# Side-chain swaps in a nanobody against a Micromonospora cellulose binding domain

The starting design was a nanobody of 119 residues, set against a site made mostly of beta strands on a cellulose binding domain-containing protein from Micromonospora. All structures here were generated by a model, and all binding effects were predicted from them rather than measured.

Target sequence: MTVRTTGGGEPPTGGCRVTYAANSWSTGFTGSIAVANTGASAWPNWTLTFRFTGNQQVTQGWSAKFSQSGQQVTVTNESWNGTVAVKGSVSVGFNATYSGTNAAPVGFAVNGTPCTVN

Starting nanobody: QVQLVESGGGLVQAGGSLRLSCAASGSDFRIYLAGWYRQAPGKQRELVAAIDETGKTYYADSVKGRFTISRDNAKNTVYLQMNSLKPGDTAVYYCNLVVLEGYRMYEYWGQGTQVTVSS

The two are predicted to dock like this:
């Protein structure tokens, strides 16, 4: 079994790569997500999805519109950063709460295509 | 907490240039995301330019090639160099900073600076 996250087994054939980082204190954290277009075509817009595995709740986000239903988070581009060229990238940031363990999210996908995770 | 001071606005003839500055002061913070927005009378506030923590820049189509956003992390200052100004660039320009302050991001808006471009 690999030691990578659930989304980080064999690389998907899709065209995205995610770098996730969190900076945590006892009940909250900041999250950063860099999303790279590793596919064959530019994105005219993008929707990033992922799932927390605990009780994490996004409270504010920047460079994208964040929504959350249960553990599932949906992140959509702003009007000014929707176009991502091949080999280009976009970054988003957020504040969140949690209690207990703050594990990294699983199931990163862009426009429905699973991403590799760094 | 962080305070913003905007400067560099004013009246300029079409074809001229202005440089806007947004200086942030406070203790133990860093700028995560910076942007300049503008609002003309009767219009919605719009993003003009943004620069992220990696230095990647974004521009509205209406200003590409004429405006340049930059940042000086040592001075905690963000600049907007505006060249080839047109009457349609007339607006109040607002600095917007998202800063990391301790373990949380905070958003700050400047009070705005007027830019007027005469024909």
């Amino acid at each position: 079994m690999t030691v990578r996250t659930t989304g980080g087994g064999e690389p998907p054939t899709g065209g995205c790569r995610v770098t996730y980082a969190a900076n945590s204190w006892s009940t909250g954290f900041t999250g950063s997500i860099a999303v790279a277009n590793t596919g064959a075509s530019a994105w005219p817009n993008w929707t990033l999805t992922f799932r927390f595995t605990g009780n994490q709740q996004v409270t504010q986000g920047w460079s994208a519109k964040f929504s959350q239903s249960g553990q599932q988070v949906t992140v959509t581009n702003e009007s000014w950063n929707g176009t991502v060229a091949v080999k280009g990238s976009v970054s988003v940031g957020f504040n969140a709460t949690y209690s207990g363990t703050n594990a990294a999210p699983v199931g990163f996908a862009v426009n429905g295509t699973p991403c590799t995770v760094n | 907490q962080v305070q913003l001071v905007e400067s560099g606005g004013g009246l300029v003839q079409a074809g001229g240039s202005l440089r806007l500055s947004c200086a942030a002061s406070g203790s133990d913070f860093r700028i995560y995301l910076a942007g300049w927005y503008r609002q003309a009378p009767g219009k919605q506030r719009e993003l003009v330019a943004a620069i992220d923590e990696t230095g990647k820049t974004y521009y509205a189509d209406s200003v590409k090639g004429r405006f340049t956003i930059s940042r000086d992390n040592a001075k905690n200052t963000v600049y907007l160099q505006m060249n080839s100004l047109k009457p349609g660039d007339t607006a109040v320009y607002y600095c917007n900073l998202v800063v990391l302050e301790g373990y949380r991001m905070y958003e700050y808006w400047g009070q705005g600076t007027q830019v007027t471009v005469s024909s």

Residues are numbered sequentially along each chain, not by an antibody scheme. The nanobody's CDR3 loop supplied much of the interface. Its V98, M105 and E107 gathered around target W62, with M105 also covering target G93 and forming a backbone hydrogen bond to target N95. Binder L100 rested on target T30, Y103 lay across target N23, S24 and W25, and R104 hydrogen-bonded to target Q60.

In CDR1, Y32 sat over target G93 and hydrogen-bonded to the backbone of target V92. In CDR2, K56 bonded to the backbone of target S89, while Y58 leaned against the target's loop residues W80 and N81. Framework residue L47 also met that tryptophan. Each variant below was made from the running best and compared with it.

## 1. V98L, Y103I, R104Y and M105N

Following these four CDR3 swaps, the binder was predicted to bind far less tightly. The original side chains had met target W62, the N23 to W25 stretch, Q60 and G93. The variant could not be placed reliably, so its contacts were unknown and no single swap could be blamed. The starting design remained the running best.

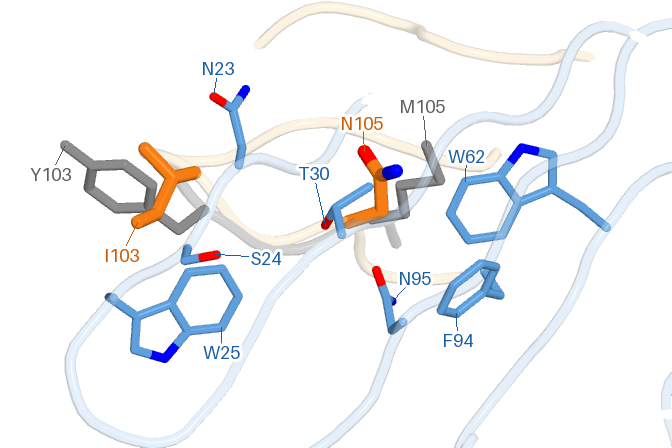
M105N and Y103I near target W25, W62 and N95, with old side chains in gray, new ones in orange and target residues in blue. The close-ups each come from a single predicted structure, whose polar contacts are dashed; some don't hold up in repeat predictions, and the text doesn't count them.

## 2. E53N

The E53N variant's predicted engagement with the target intensified greatly. In CDR2, the glutamate had only grazed target S91, and the asparagine lightly brushed target S32 and S91. The clearer gains lay elsewhere: binder Y32 now rested against target S32 and hydrogen-bonded to it, and binder M105 reached target T30.

A shorter, neutral side chain may have let the loops settle closer, without the cost of bringing a charge against an uncharged surface. This variant became the running best.

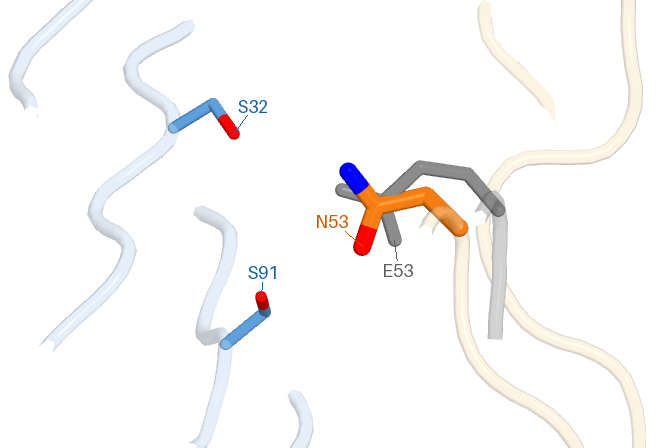
E53N beside target S32 and S91.

## 3. Y32F, T54I, G102R and M105F

Together, these swaps pushed predicted binding upward. Binder F105 kept the methionine's contacts with target T30, W62 and G93 and its backbone bond to N95, and it spread onto F94 and N95. A flat ring plausibly suits this spot because the target's glycine leaves the strand surface open.

Binder I54 lay against target S89 and S91, where threonine had only skimmed S91, and binder N53 gained a hydrogen bond to S91. Binder F32 gave up the tyrosine's hydrogen bonds and its contact with target S32 but stayed over V92 and G93. Binder R102 made no lasting contact. The credit belonged to the group, and all four swaps were carried forward.

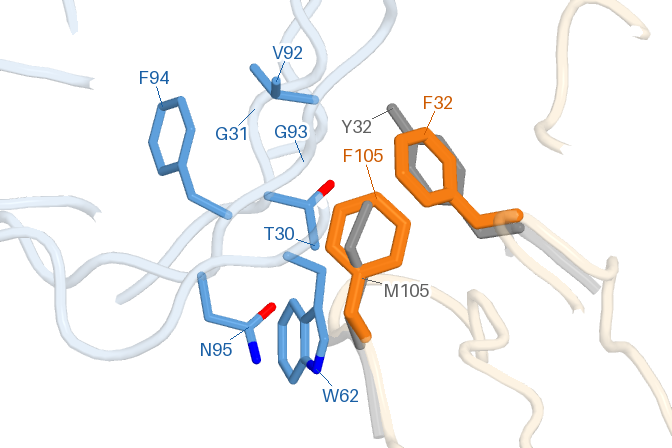
M105F and Y32F with target T30, W62, V92, G93, F94 and N95.

## 4. F32Y and I54R

When it came to F32Y and I54R, predicted binding got worse. The restored tyrosine recovered its hydrogen bonds to target S32 and the V92 backbone, and binder A50 came against target W80. However, binder R54 only brushed target A34, S89 and S91, losing the isoleucine's close fit on the serines.

A long, charged side chain may fit this shallow patch poorly, although the swaps were not tested separately. Extra hydrogen bonds had not ensured a better prediction, and neither swap was kept.

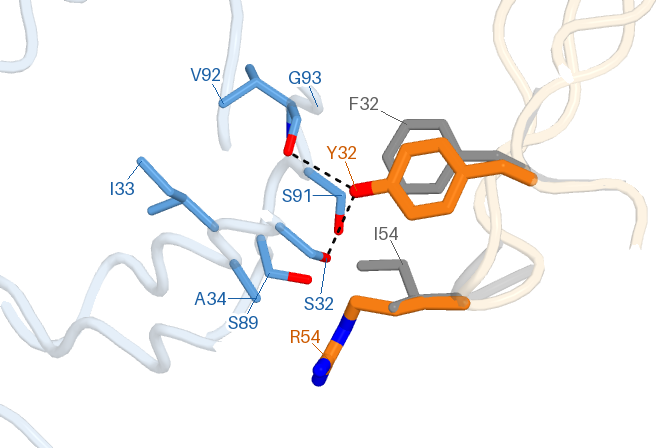
F32Y and I54R beside target S32, A34, S89, S91 and V92.

## 5. N53E, I54T, T57I and F105M

With these swaps, the binder was expected to hold the target less tightly. Binder E53 lost the asparagine's hydrogen bond to target S91, and M105 lacked the ring's contacts with target T30, F94 and N95. Binder position 57 had no stable contact either way.

CDR2 also traded partners. T54 bonded to target S89 and lay along S89 to S91, and D52 bonded to target S91, which binder F32 now touched too. Meanwhile K56 lost its bond to target S89, and Y58 left target N81. The losses apparently outweighed the gains, and the running best stood.

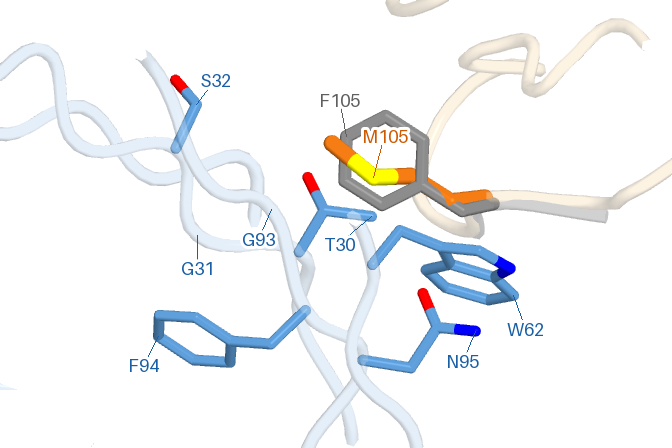
F105M with target T30, W62, G93, F94 and N95.

## 6. F32E, Y58S, Y103N and F105Y

This variant's predicted engagement faded sharply, and its position on the target was uncertain. The rings at binder positions 32, 58 and 103 had covered target V92 and G93, W80 and N81, and N23 to W25, respectively. Smaller polar side chains probably could not replace that broad coverage, though the hydroxyl added at 105 may also have mattered. The variant was discarded.

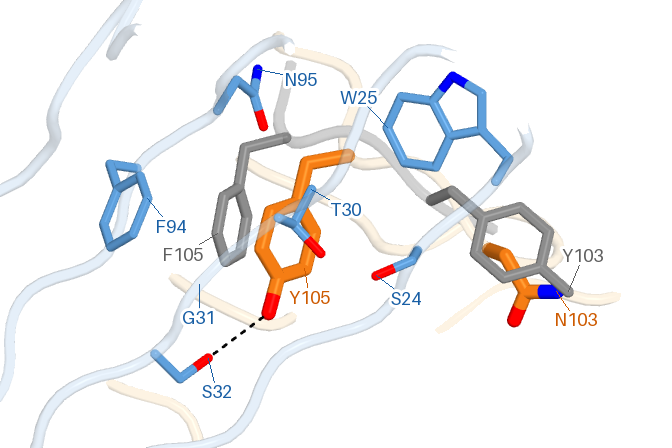
F105Y and Y103N near target S24, W25, T30, F94 and N95.

## 7. F32I, I54D, Y103G and F105L

These four swaps drove predicted binding steeply downward. They removed the rings that had lain over target G93 and W25 and put a charge where isoleucine had met target S89 and S91. Isoleucine and leucine are hydrophobic but lack a ring's flat face, which may matter on an open sheet. No dependable pose emerged to test that idea, and nothing was carried forward.

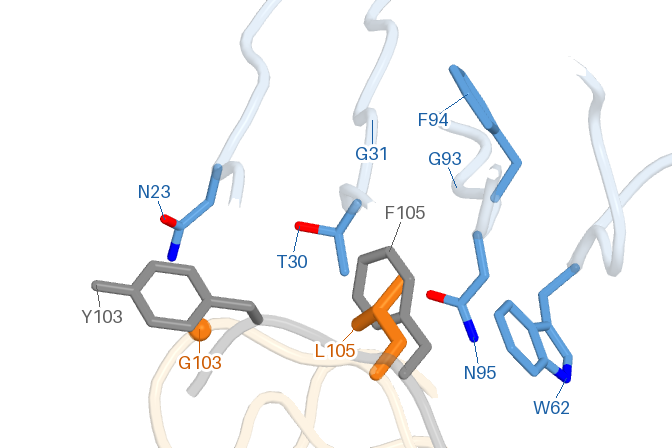
F105L and Y103G near target N23, T30, W62, G93 and N95.

## 8. F105Y and E107D

For F105Y with E107D, predicted binding got much worse. Yet binder Y105 met the same target residues as the phenylalanine and kept the backbone bond to N95, while binder D107 still lay against target W62. The contacts did not explain the result. An awkwardly buried hydroxyl or a poorly placed, shorter acid were both possible causes. The running best was unchanged.

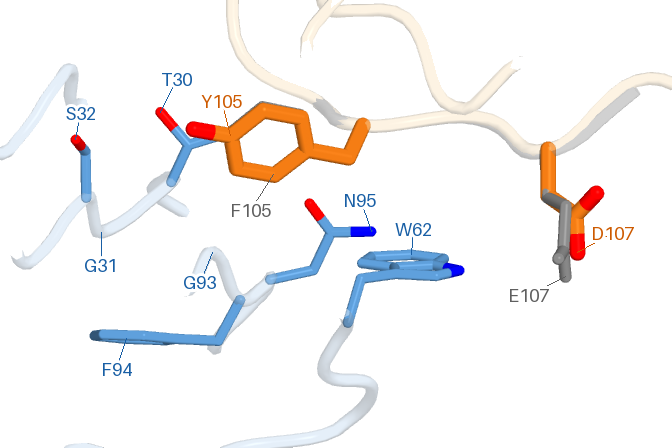
F105Y and E107D with target T30, W62, G93, F94 and N95.

## 9. F32M and R104N

After F32M and R104N, the binder was predicted to bind much more weakly. Methionine made no consistent contact where phenylalanine had covered target V92 and G93. In the running best, binder R104 had rested on target W25 and bonded to Q60, but asparagine only grazed target T30 and N95, probably for lack of reach. Binder I54 also lost its hold on target S89 and S91, so the damage extended beyond the swapped positions. Both swaps were dropped.

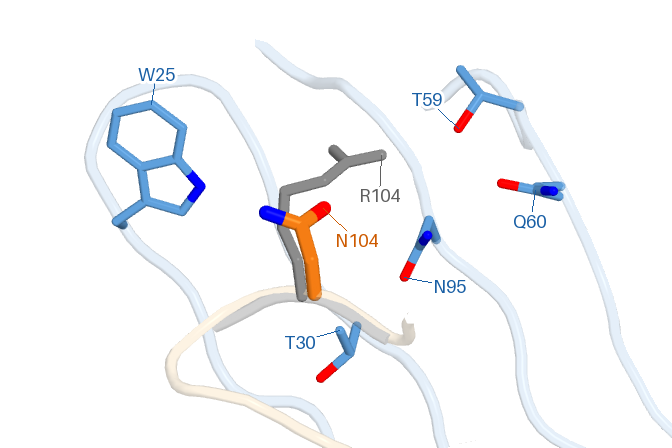
R104N near target W25, T30, Q60 and N95.

## 10. D52N, Y58F, V98Y and L100T

The modelled engagement of this variant fell a long way. Binder D52 had been marginal at target S91, whereas Y58 had met target W80 and N81, V98 had met W62, and L100 had met T30. A tyrosine at 98 might have crowded the target's tryptophan, but without a trustworthy pose the cause stayed open. The running best was retained.

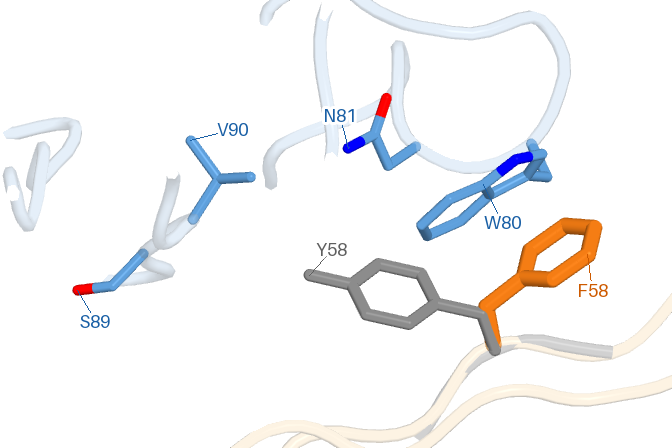
Y58F near target W80 and N81, with the variant laid onto the earlier design's pose.

## 11. A50D, V98L, Y103L and R104P

This set sent predicted binding far downward, and the variant had no well-defined placement. It put a charge at binder position 50, close to target W80, and enlarged the side chain beside target W62. It also removed the tyrosine and arginine that had flanked target W25. Proline could not supply arginine's bond to target Q60 and may have distorted CDR3. None of the swaps was kept.

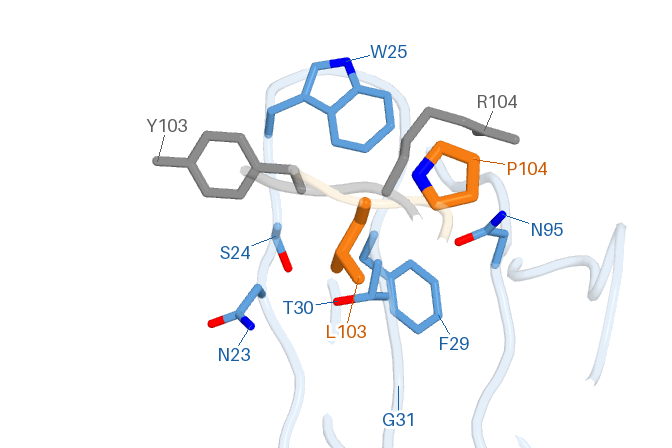
Y103L and R104P near target N23, S24, W25 and N95, with the variant laid onto the earlier design's pose.

## 12. F32L, I54L, R104G and E107Q

With this combination, predicted binding became far worse. Binder L32, like methionine earlier, failed to hold target V92 and G93. Binder L54 kept target S91 but lost S89, G104 lost the bond to target Q60 and only skimmed W25, and Q107 retained just a faint contact with target W62.

Binder Y103 also slipped off target S24, and a new contact between binder L33 and target W80 evidently did not compensate. Even chemically similar replacements had thinned the interface, so the running best stayed in place.

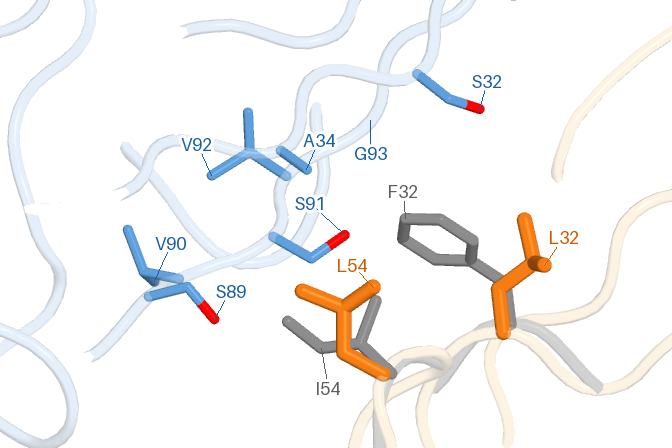
I54L and F32L beside target S89, S91, V92 and G93.

## 13. F32I, N53E, Y58T and V98A

Following these swaps, the binder was expected to bind far less tightly. Smaller side chains replaced those that had covered target V92 and G93, W80 and N81, and W62. Glutamate also returned to binder position 53, where asparagine had bonded to target S91 and had earlier been favored on its own. The pose was too uncertain to apportion the loss, and the variant was set aside.

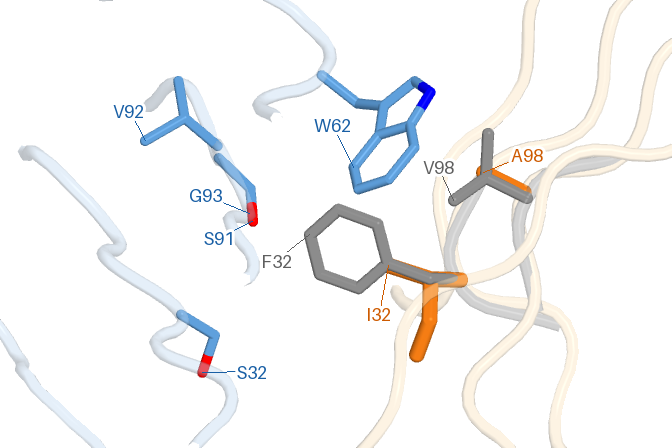
F32I and V98A near target W62, V92 and G93, with the variant laid onto the earlier design's pose.

## 14. I54F and Y103I

This variant's predicted engagement weakened greatly. Binder F54 met target A34 and S91 but no longer S89. Binder I103 kept target N23 and W25 and formed a backbone bond to T30, but it lost S24.

The neighbors changed too: R104 lost its bond to target Q60, and F105 drew away from target N95. Binder F32 gained target S91 and L33 gained target W80, to no net benefit. The tyrosine may have helped position the rest of CDR3, though I54F could also have shifted the binder. Neither swap was retained.

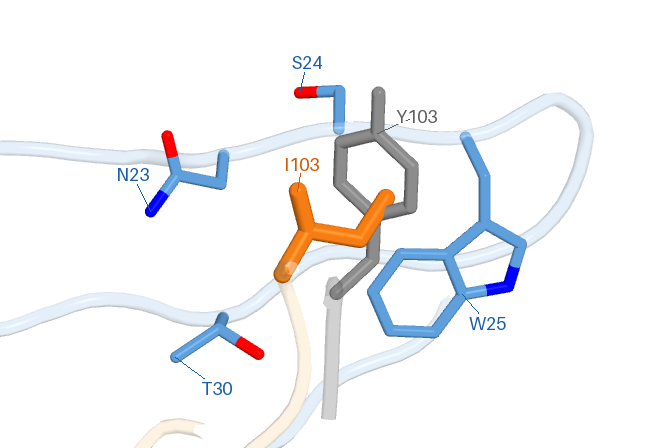
Y103I with target N23, S24, W25 and T30.

## 15. L100G

Essentially, L100G moved predicted binding nowhere. Glycine gave up the leucine's contact with target T30, and binder F105 lost its side-chain contact with target N95. The leucine therefore seemed to contribute little on balance. The running best, with L100, was kept.

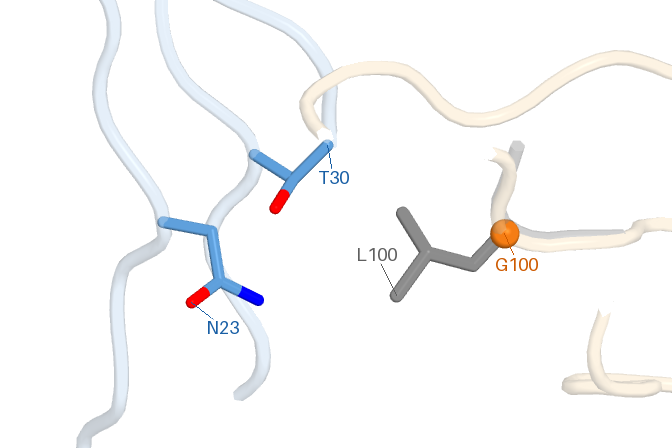
L100G beside target N23 and T30.

## 16. K56T and L100E

As for K56T and L100E, predicted binding got better. Binder E100 still rested on target T30 and added hydrogen bonds to T30 and N23. A carboxylate can accept bonds from hydroxyl and amide groups, so it plausibly suited this polar spot better than leucine or glycine.

Binder T56 preserved the bond to the target S89 backbone with a shorter, neutral side chain, and binder D52 settled against target S91. Neither swap was tested alone, and both were carried forward.

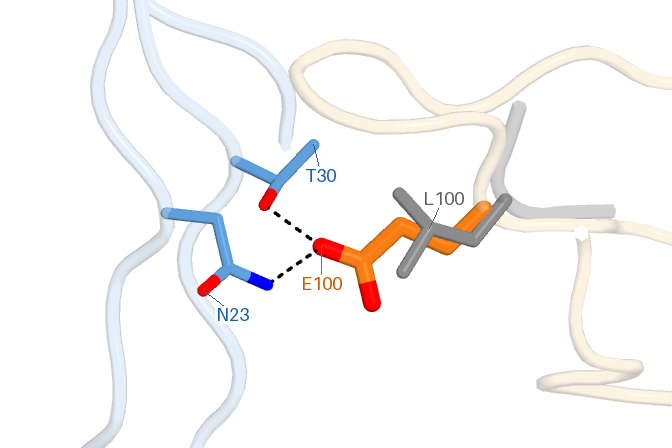
L100E beside target N23 and T30.

## The final design and what the target favors

Variant 16 was the best design overall, with a confidently modelled interface and far better predicted binding than the start. It carried Y32F, E53N, T54I, K56T, L100E, G102R and M105F.

Final nanobody: QVQLVESGGGLVQAGGSLRLSCAASGSDFRIFLAGWYRQAPGKQRELVAAIDNIGTTYYADSVKGRFTISRDNAKNTVYLQMNSLKPGDTAVYYCNLVVEERYRFYEYWGQGTQVTVSS

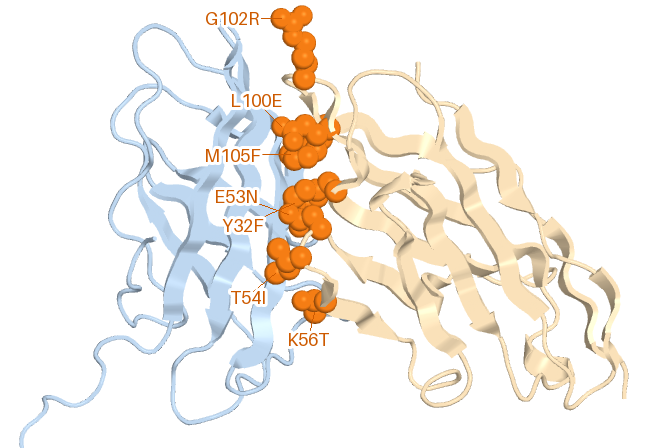
The whole final complex, with the target in pale blue, the binder in pale orange and side chains that differ from the start as orange spheres.

The predictions favored aromatic rings over the target's open strands: binder F32 on S32, V92 and G93, F105 across T30, W62 and G93 to N95, and Y103 along N23 to W25. The target's other tryptophan contacts came from binder L47 and Y58 at W80, and from V98 and E107 at W62, where the glutamate also formed a hydrogen bond in the final model.

Along target S89 to S91, the predictions favored compact, uncharged side chains at binder positions 53, 54 and 56, namely asparagine, isoleucine and threonine. Longer charged residues were favored where they had hydrogen-bond partners, with binder E100 at target N23 and T30 and binder R104 at target Q60.

The predictions argued against glutamate at binder position 53, non-aromatic residues at 32 or 103, replacing F105 or R104, and charged or bulkier residues at 54. Only the preference at 53 rested on an isolated swap; the others came from swaps made in combination and were less certain.